How does a binder grip a surface where greasy methionine, phenylalanine and leucine side chains lie among charged groups and exposed backbone? Covering the nonpolar parts pays, but any polar group taken away from water needs a new partner. That is the problem posed by our target, a MoaD/ThiS family protein from Chloroflexota, and our binder is a nanobody. All the structures and binding effects described here are computed, not measured.

The target sequence: MAISVKLFMTLVPLSKSKKSNLSVDWFDGITAQHILEAEEFSEQDQEAIAVVINSVQAQPDDPLNDGDEVDLLVNLQGGSARQ

The starting nanobody: QVQLVESGGGLVQPGGSLRLSCAASGFTFGSSNILASGWFRQAPGQGLEAVAAIFGNGGSTYYADSVKGRFTISRDNSKNTLYLQMNSLRAEDTAVYYCAAELADPGRPGFPVEYWGQGTLVTVSS

This is the structural model for those sequences.
């Protein structure tokens, strides 16, 4: 019973694991927020992180199901707006 | 179609050097929509570890602690090629090395796209 997690490369150096792919054990009530905390992203960094569940943008407190695919990535402002 | 093609891997003795190259097509490393480009590696039984990265179209760099002072990432925008110069190689550097790039997709704001190469094997062994 596992969740597949992908950290896009801009997030990888900010994470605890420094891994781009993780397998996280599923339990009832798990959310992407638990994953963000386990990877020790700062509160400031978490504000810039978008959560995508099964290719659909979601919220960090949305529940995850067994077998879900979670992408974590930097929230973009579009091609004409830069950091 | 976007492609990243790595080259320069091979067998080398400890203490040796290799230079990895990653030629890109379908986008340019110098474009304003690039968020990051870099090198990852995967040793047997491990996940993909970030080795080095350049953020933005020429901004800050990242190096893993295990490679600082030995590896140098660089980019040649005229050749549209990303490089990893690896010096003072150790057995622990043995891995498949992947080039990757993350780009803003102007058709899907808020959803960057990642592209990965096929990998090139680096073996450090006496």
């Amino acid at each position: 019973m596992a969740i597949s997690v992908k950290l896009f490369m801009t997030l990888v150096p900010l994470s605890k694991s420094k891994k781009s792919n993780l397998s996280v054990d599923w339990f009832d009530g798990i959310t992407a927020q638990h994953i963000l905390e386990a990877e020790e992203f700062s509160e400031q960094d978490q504000e810039a992180i978008a959560v995508v569940i099964n290719s659909v943008q979601a919220q960090p407190d949305d529940p995850l199901n067994d077998g879900d695919e979670v992408d974590l990535l930097v929230n973009l402002q579009g091609g004409s707006a830069r950091q | 179609q976007v492609q990243l093609v790595e080259s320069g891997g091979g067998l080398v003795q400890p203490g040796g050097s290799l230079r990895l190259s990653c030629a890109a097509s379908g986008f340019t490393f110098g474009s304003s929509n690039i968020l990051a480009s870099g090198w990852f590696r995967q040793a047997p039984g491990q996940g993909l570890e970030a080795v080095a990265a350049i953020f933005g179209n020429g901004g800050s760099t990242y190096y893993a602690d295990s490679v600082k002072g030995r590896f140098t990432i660089s980019r040649d925008n005229s050749k549209n090629t990303l490089y990893l110069q690896m010096n003072s190689l150790r057995a622990e550097d043995t891995a498949v090395y992947y080039c990757a790039a993350e780009l803003a997709d102007p058709g899907r704001p808020g959803f960057p796209v990642e592209y990965w190469g096929q990998g090139t094997l680096v073996t450090v062994s006496s």

Residues are numbered sequentially along each chain, not by an antibody scheme.

## Positions 32, 101 and 114

What happens with Ser32→Asn/Ala101→Asp/Glu114→Leu? The mutant ranks worse than the start and cannot be placed reliably on the target. Binder Ser32 and Ala101 make little or no contact, but Glu114 in CDR3 forms a salt bridge with target Lys6, rests against Phe8 and hydrogen-bonds to the Met9 backbone. Leucine can make neither polar interaction, a likely cost, though the changes are not separated.

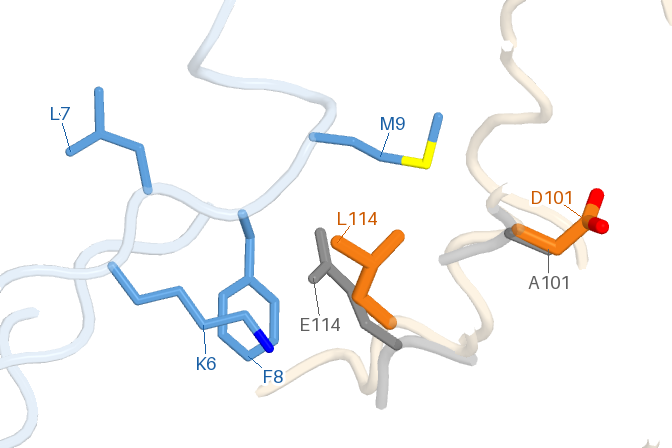
Glu114→Leu and Ala101→Asp overlaid on the earlier pose near target Lys6, Phe8 and Met9, with old side chains gray, new ones orange and target residues blue. In every panel, a dashed line is a polar contact in that particular model; the text goes by what most predictions agree on, which may be fewer bonds.

## Positions 110 and 112

How about Gly110→Asn/Pro112→Ile, both in CDR3? This pair is predicted to bind more weakly than the start. Binder Pro112 lies against target Phe8, Leu73 and Leu76, while Gly110 skims the stretch from Leu73 to Leu76. Isoleucine looks suited to so greasy a patch, but the mutant has no dependable pose to show what goes amiss.

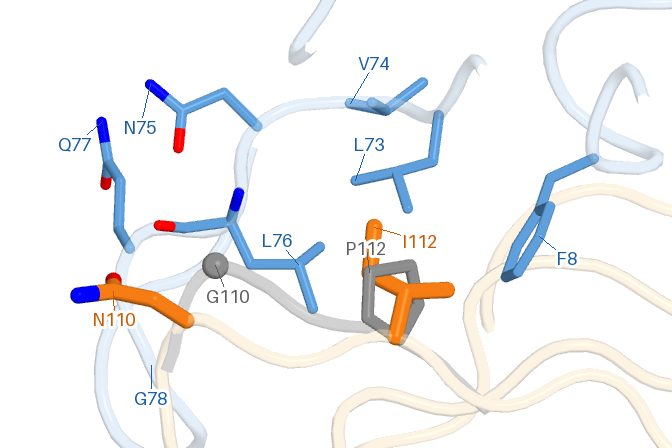
Pro112→Ile and Gly110→Asn overlaid on the earlier pose beside target Phe8 and Leu73 through Gly78.

## The same pair, with serine

And Gly110→Asn/Pro112→Ser? It ranks better, and both changes are carried forward. Asn110 makes a backbone-to-backbone hydrogen bond with target Leu76 and contacts Gln77, while Ser112 only brushes the patch that proline covered. Binder Phe40 also reaches target Ser20. Only position 112 distinguishes this from the previous mutant, so serine is favored over isoleucine, perhaps because a small residue lets the loop settle.

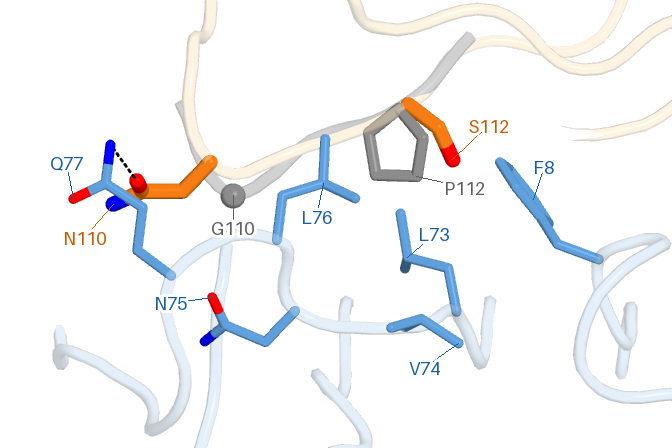
Gly110→Asn and Pro112→Ser with target Phe8 and Leu73 through Gln77.

## Glutamine at 36

What does Ala36→Gln do in CDR1? It is predicted to be severely damaging. The alanine's methyl group sits against target Met9, and with glutamine no convincing complex emerges. There is probably too little room for a longer, polar side chain.

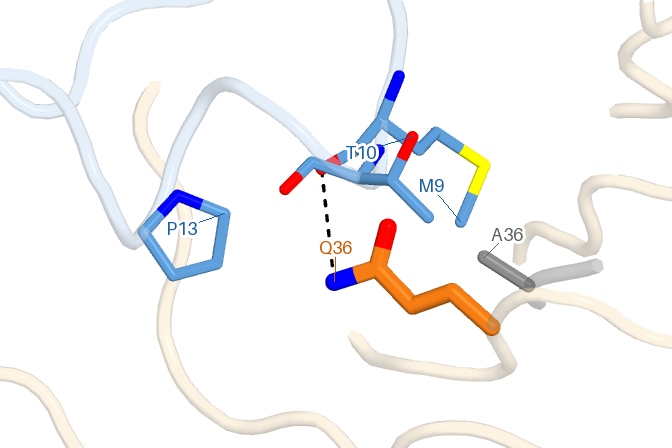
Ala36→Gln beside target Met9, Thr10 and Pro13.

## Positions 35 and 101

How do two aromatic rings fare, Leu35→Phe/Ala101→Tyr? They rank worse than the best design so far. Binder Leu35 contacts target Leu76, and Ala101 grazes target Met9. The mutant's placement is uncertain; crowding is plausible, but either ring could be responsible.

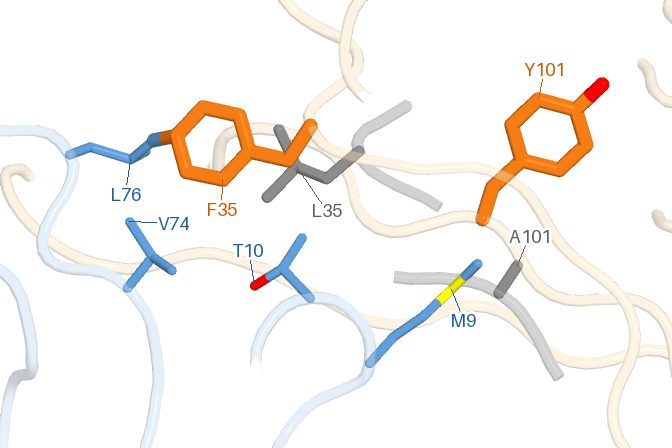
Leu35→Phe and Ala101→Tyr with target Met9, Thr10, Val74 and Leu76.

## Arginine at 38

What would you expect from Gly38→Arg? It is computed to be highly unfavorable. This CDR1 glycine lies just within reach of target Met9, and the mutant finds no reliable binding position. A long, charged side chain presumably fits poorly beside that methionine.

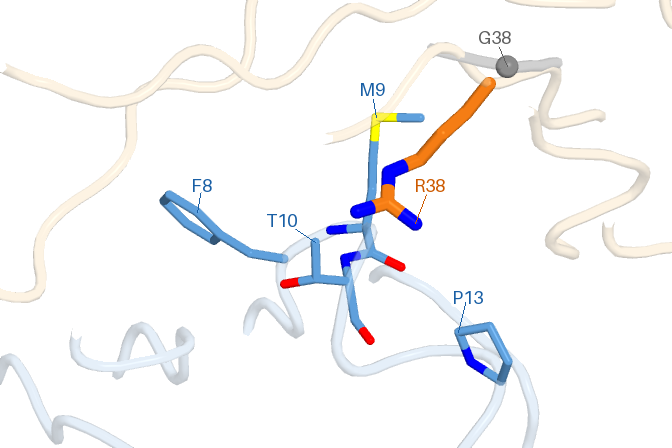
Gly38→Arg overlaid on the earlier pose near target Phe8, Met9, Thr10 and Pro13.

## Proline at 112

What if we keep Asn110 and make Ser112→Pro? The mutant ranks far worse. Serine only lightly touches target Phe8, Leu73 and Leu76, yet restoring proline leaves no trustworthy pose. Asn110 alone therefore does not account for the earlier gain, and proline's ring may restrict the loop's shape.

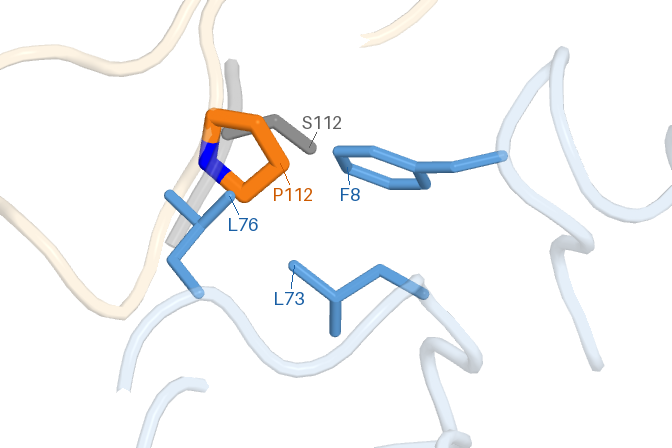
Ser112→Pro facing target Phe8, Leu73 and Leu76.

## Glycine at 36

What comes of removing a methyl group, Ala36→Gly? This mutant is predicted to bind more tightly and becomes the best design so far. Contact with target Met9 thins to a light touch on Met9 and Thr10. Binder Phe40 also leaves target Ser20, and binder Glu102 loses its hydrogen bond to the Met9 backbone. These losses do not explain the gain, though a preference for small size fits the glutamine result.

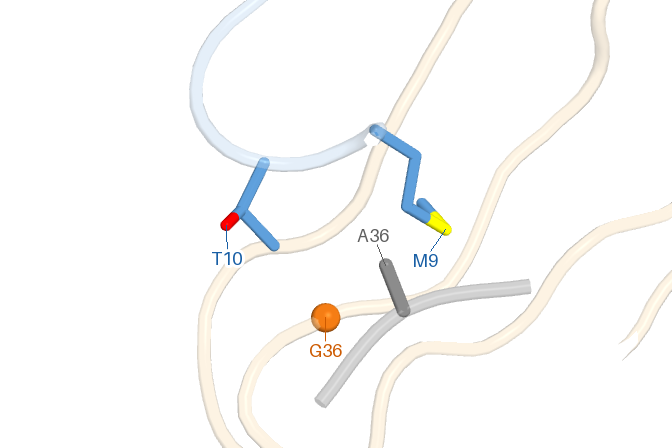
Ala36→Gly beside target Met9 and Thr10.

## Tyrosine at 112

How does Ser112→Tyr compare? Predicted binding is much weaker. A ring might seem a natural partner for target Phe8, Leu73 and Leu76, which serine scarcely reaches, but no credible pose results. Tyrosine may simply be too large.

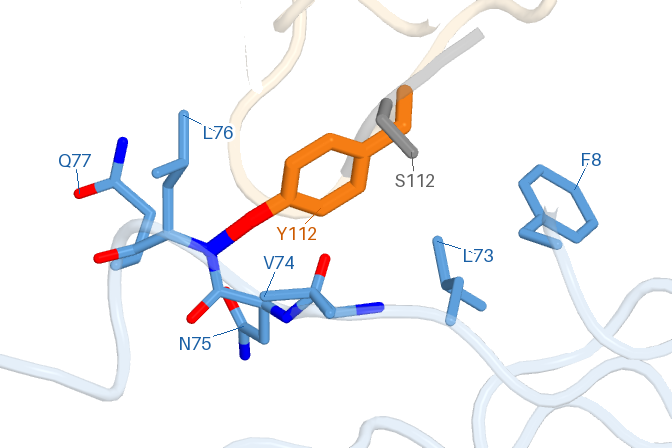
Ser112→Tyr with target Phe8 and Leu73 through Gln77.

## Positions 100, 101 and 112

Does the answer differ for Ala100→Trp/Ala101→Leu/Ser112→Tyr? No, this too ranks far worse than the best design so far. Binder Ala100 rests on target Met9, with Ala101 at its fringe, and the mutant's contacts cannot be assigned. Tyr112 is damaging by itself in the predictions, so we learn little about the other two changes.

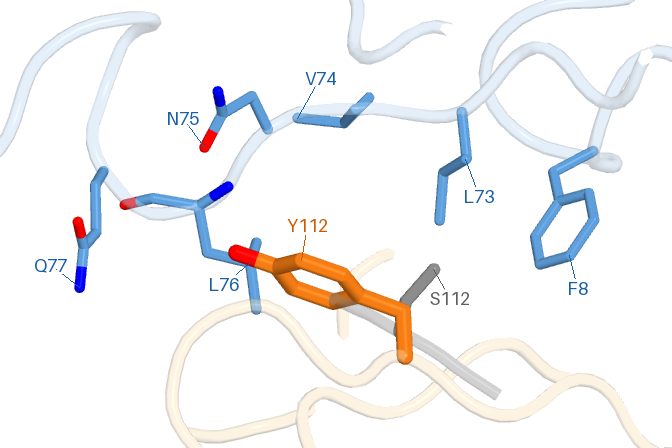
Ser112→Tyr from the triple mutant, overlaid on the earlier pose near target Phe8 and Leu73 through Gln77.

## Valine at 112

Where does Ser112→Val land? It ranks worse. Valine sits against target Phe8, Leu73 and Leu76, where serine hardly touches, and binder Leu35 gains target Val74. The added contacts do not explain the result; perhaps a branched side chain suits this loop poorly, as isoleucine also suggests.

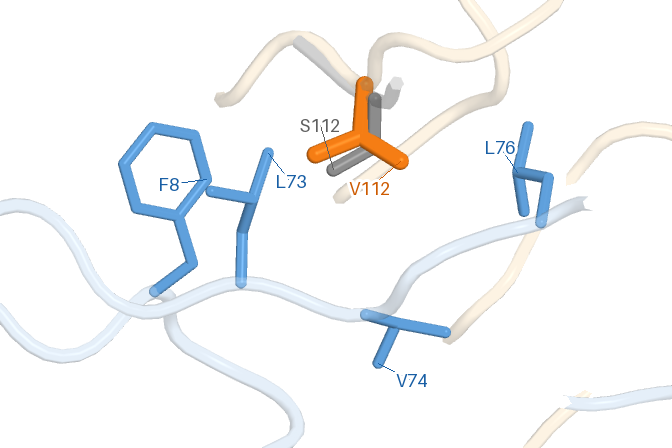
Ser112→Val with target Phe8, Leu73, Val74 and Leu76.

## Arginine at 104

What about Ala104→Arg in CDR3? It is predicted to be tolerated, ranking about the same, and is not kept. Arginine leans on target Leu76, which alanine only grazed, and binder Asn110 gains a hydrogen bond to target Gln77. The cost of ordering a flexible side chain may offset these gains.

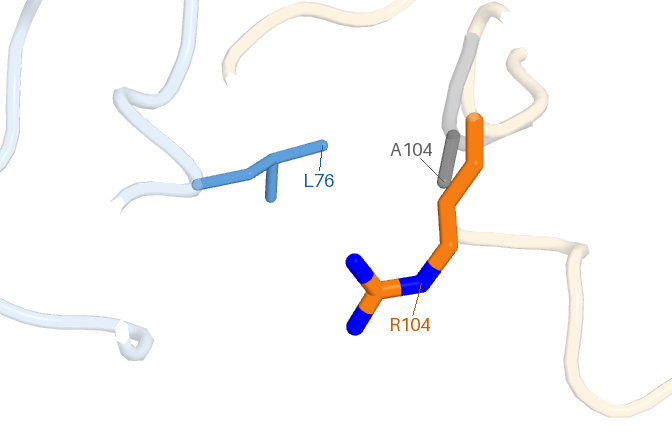
Ala104→Arg beside target Leu76.

## Positions 35, 104 and 108

What follows from Leu35→Ala/Ala104→Arg/Arg108→Tyr? The mutant is predicted to bind far more tightly, and all three changes are kept. Ala35 contacts target Val74 as well as Leu76, Arg104 lies on Leu76, and position 108 has no lasting contact before or after.

Elsewhere, the binder's Gly36 backbone hydrogen-bonds to target Thr10, binder Glu102 bonds to the target's Val74 backbone, and binder Phe55 reaches target Leu14. In exchange, Glu102 stops packing against Thr10, and framework Leu48 and Ala50 lose their backbone bonds to target Ser20 and Lys18. The smaller residue at 35 may let the nanobody reseat itself, but no mutant isolates it.

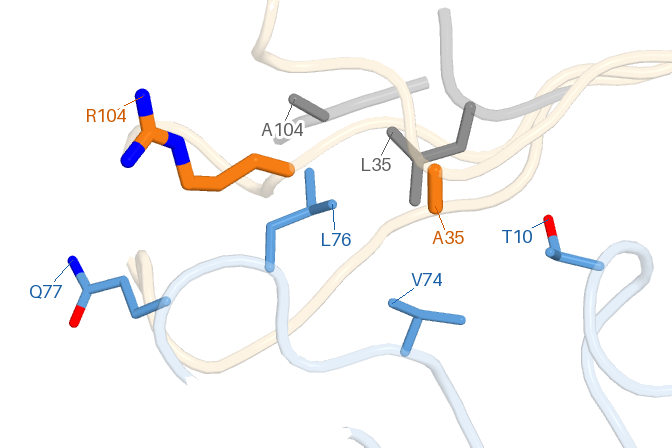
Leu35→Ala and Ala104→Arg with target Thr10, Val74, Leu76 and Gln77.

## Positions 33, 35 and 112

How does this design respond to Asn33→Tyr/Ala35→Ile/Ser112→Pro? The combination is computed to be strongly unfavorable. By now Ser112 hydrogen-bonds to the target's Val74 backbone, and proline replaces that bond with nonpolar contact. Ile35 trades target Val74 for Thr10, and Tyr33 loses a faint touch on target Leu76. The new hydrogen bonds from binder Gly36 and Glu102 vanish while that from Leu48 returns, suggesting a slide toward the earlier seating.

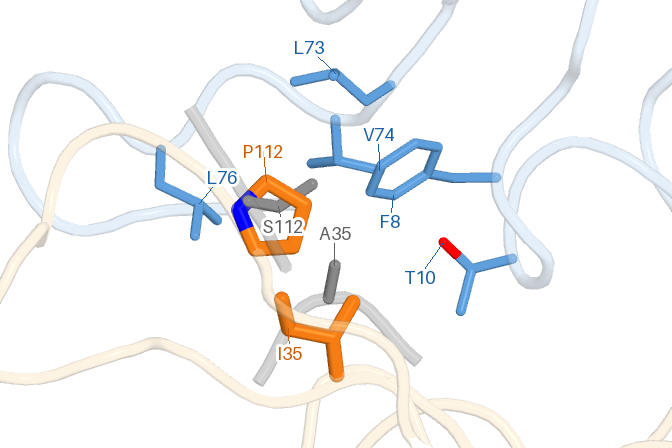
Ala35→Ile and Ser112→Pro with target Phe8, Thr10, Leu73, Val74 and Leu76.

## Proline at 33

What is the effect of Asn33→Pro in CDR1? It ranks far worse. Either residue merely brushes target Leu76, but binder Gly36 loses its bond to target Thr10, and binder Glu102 and Trp116 lose packing against target Val74 and Met9, respectively. Other contacts form with Thr10 and Met9, apparently without compensating. Proline may distort the loop that presents Gly36.

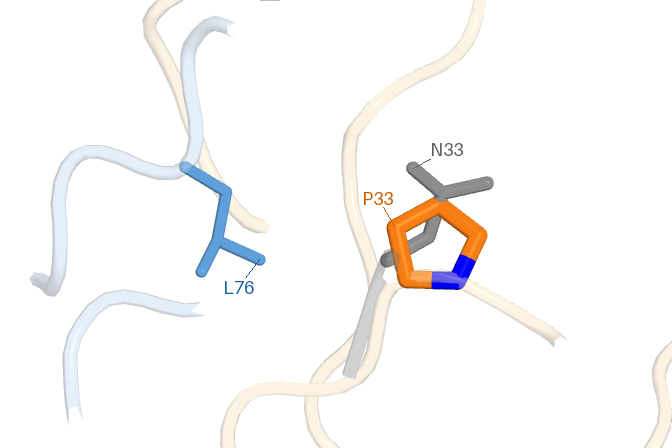
Asn33→Pro near target Leu76.

## Position 112 in the present setting

And Ser112→Pro alone, in this background? It is predicted to be very damaging, with no well-defined complex. Proline has neither a hydroxyl nor a backbone NH, so it cannot donate serine's hydrogen bond to target Val74. Since it also ranked far worse before that bond appeared, loop shape probably matters too.

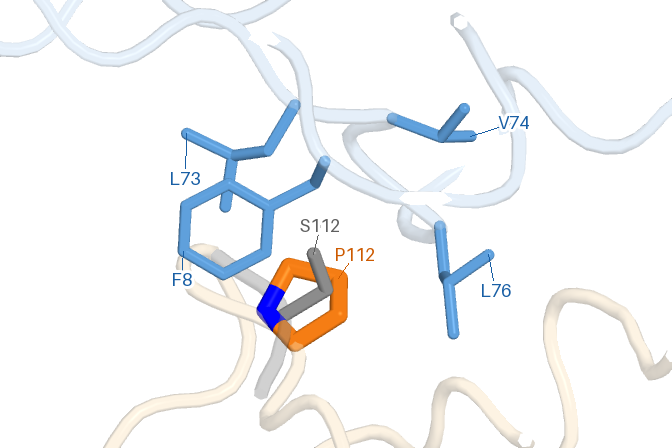
Ser112→Pro with target Phe8, Leu73, Val74 and Leu76.

## Positions 34 and 114

What do you make of Ile34→Leu/Glu114→Tyr? The mutant is predicted to bind much more weakly, and its pose is unresolved. Binder Ile34 hardly meets target Leu76, whereas Glu114 still engages target Lys6, Phe8 and the Met9 backbone. Losing the carboxylate is the likelier cause, although Glu114 is never changed alone.

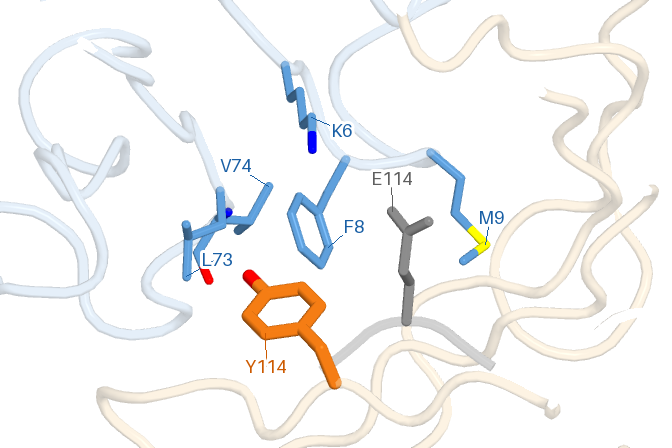
Glu114→Tyr with target Lys6, Phe8, Met9, Leu73 and Val74.

## Leucine at 62

How does Tyr62→Leu fare in CDR2? It ranks far worse. Tyrosine spans target Pro13 and Lys18, while leucine reaches only Pro13. The hydrogen bonds from binder Gly36 to target Thr10 and from binder Glu102 to target Val74 also disappear, so the ring may help hold the whole nanobody in position.

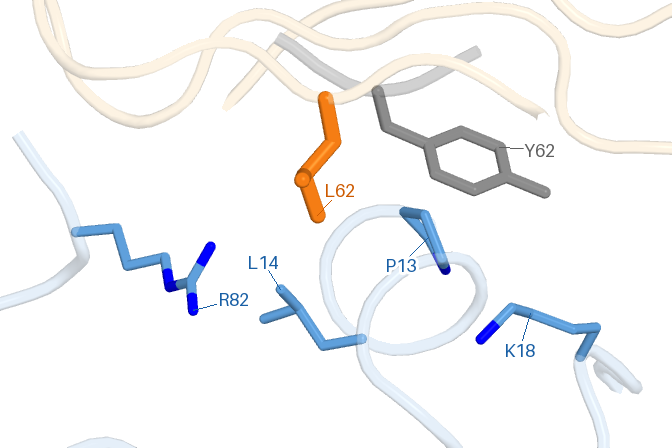
Tyr62→Leu with target Pro13, Leu14, Lys18 and Arg82.

## What the target wants

The best design overall carries Leu35→Ala/Ala36→Gly/Ala104→Arg/Arg108→Tyr/Gly110→Asn/Pro112→Ser. It ranks far better than the start, and its interface is predicted with confidence.

Its sequence: QVQLVESGGGLVQPGGSLRLSCAASGFTFGSSNIAGSGWFRQAPGQGLEAVAAIFGNGGSTYYADSVKGRFTISRDNSKNTLYLQMNSLRAEDTAVYYCAAELRDPGYPNFSVEYWGQGTLVTVSS

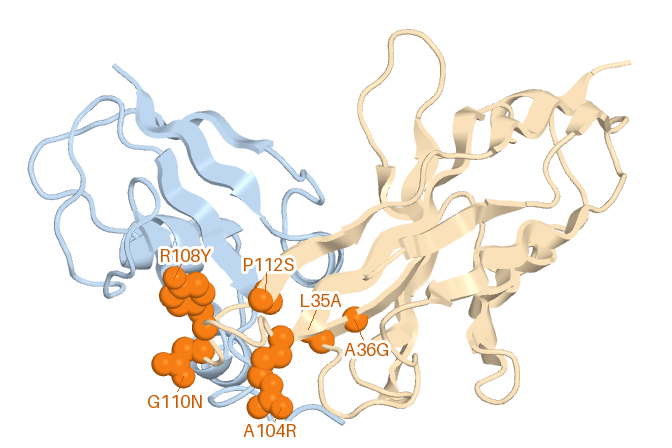
The whole final complex, with the target pale blue, the binder pale orange and side chains that differ from the start as orange spheres.

So what do the predictions favor? They favor a close nonpolar fit around target Met9, supplied by binder Phe40, Ala100 and Trp116, and aromatic rings at binder positions 55 and 62 over target Pro13. Binder Ala35 and Arg104 cover target Leu76, while Phe111 and Pro109 meet target Leu73 and Gln77. Several of these positions are never varied, so their roles rest on the modelled structure alone.

They also favor partners for the target's polar groups. Binder Glu102 bonds to target Thr10 and the Val74 backbone, and binder Glu114 pairs with target Lys6 and the Met9 backbone. Small residues complete the network: glycine at 36 offers its backbone to Thr10, and serine at 112 bonds to Val74, outranking every alternative tried.

The predictions argue against bulk at binder positions 36, 38 and 112, and probably at 35; against proline at 33 or 112; and against giving up the ring at 62 or, less certainly, the carboxylate at 114. Even beside this target's greasy patches, they tend to prefer a small residue that leaves room for hydrogen bonds over a larger one that adds nonpolar contact.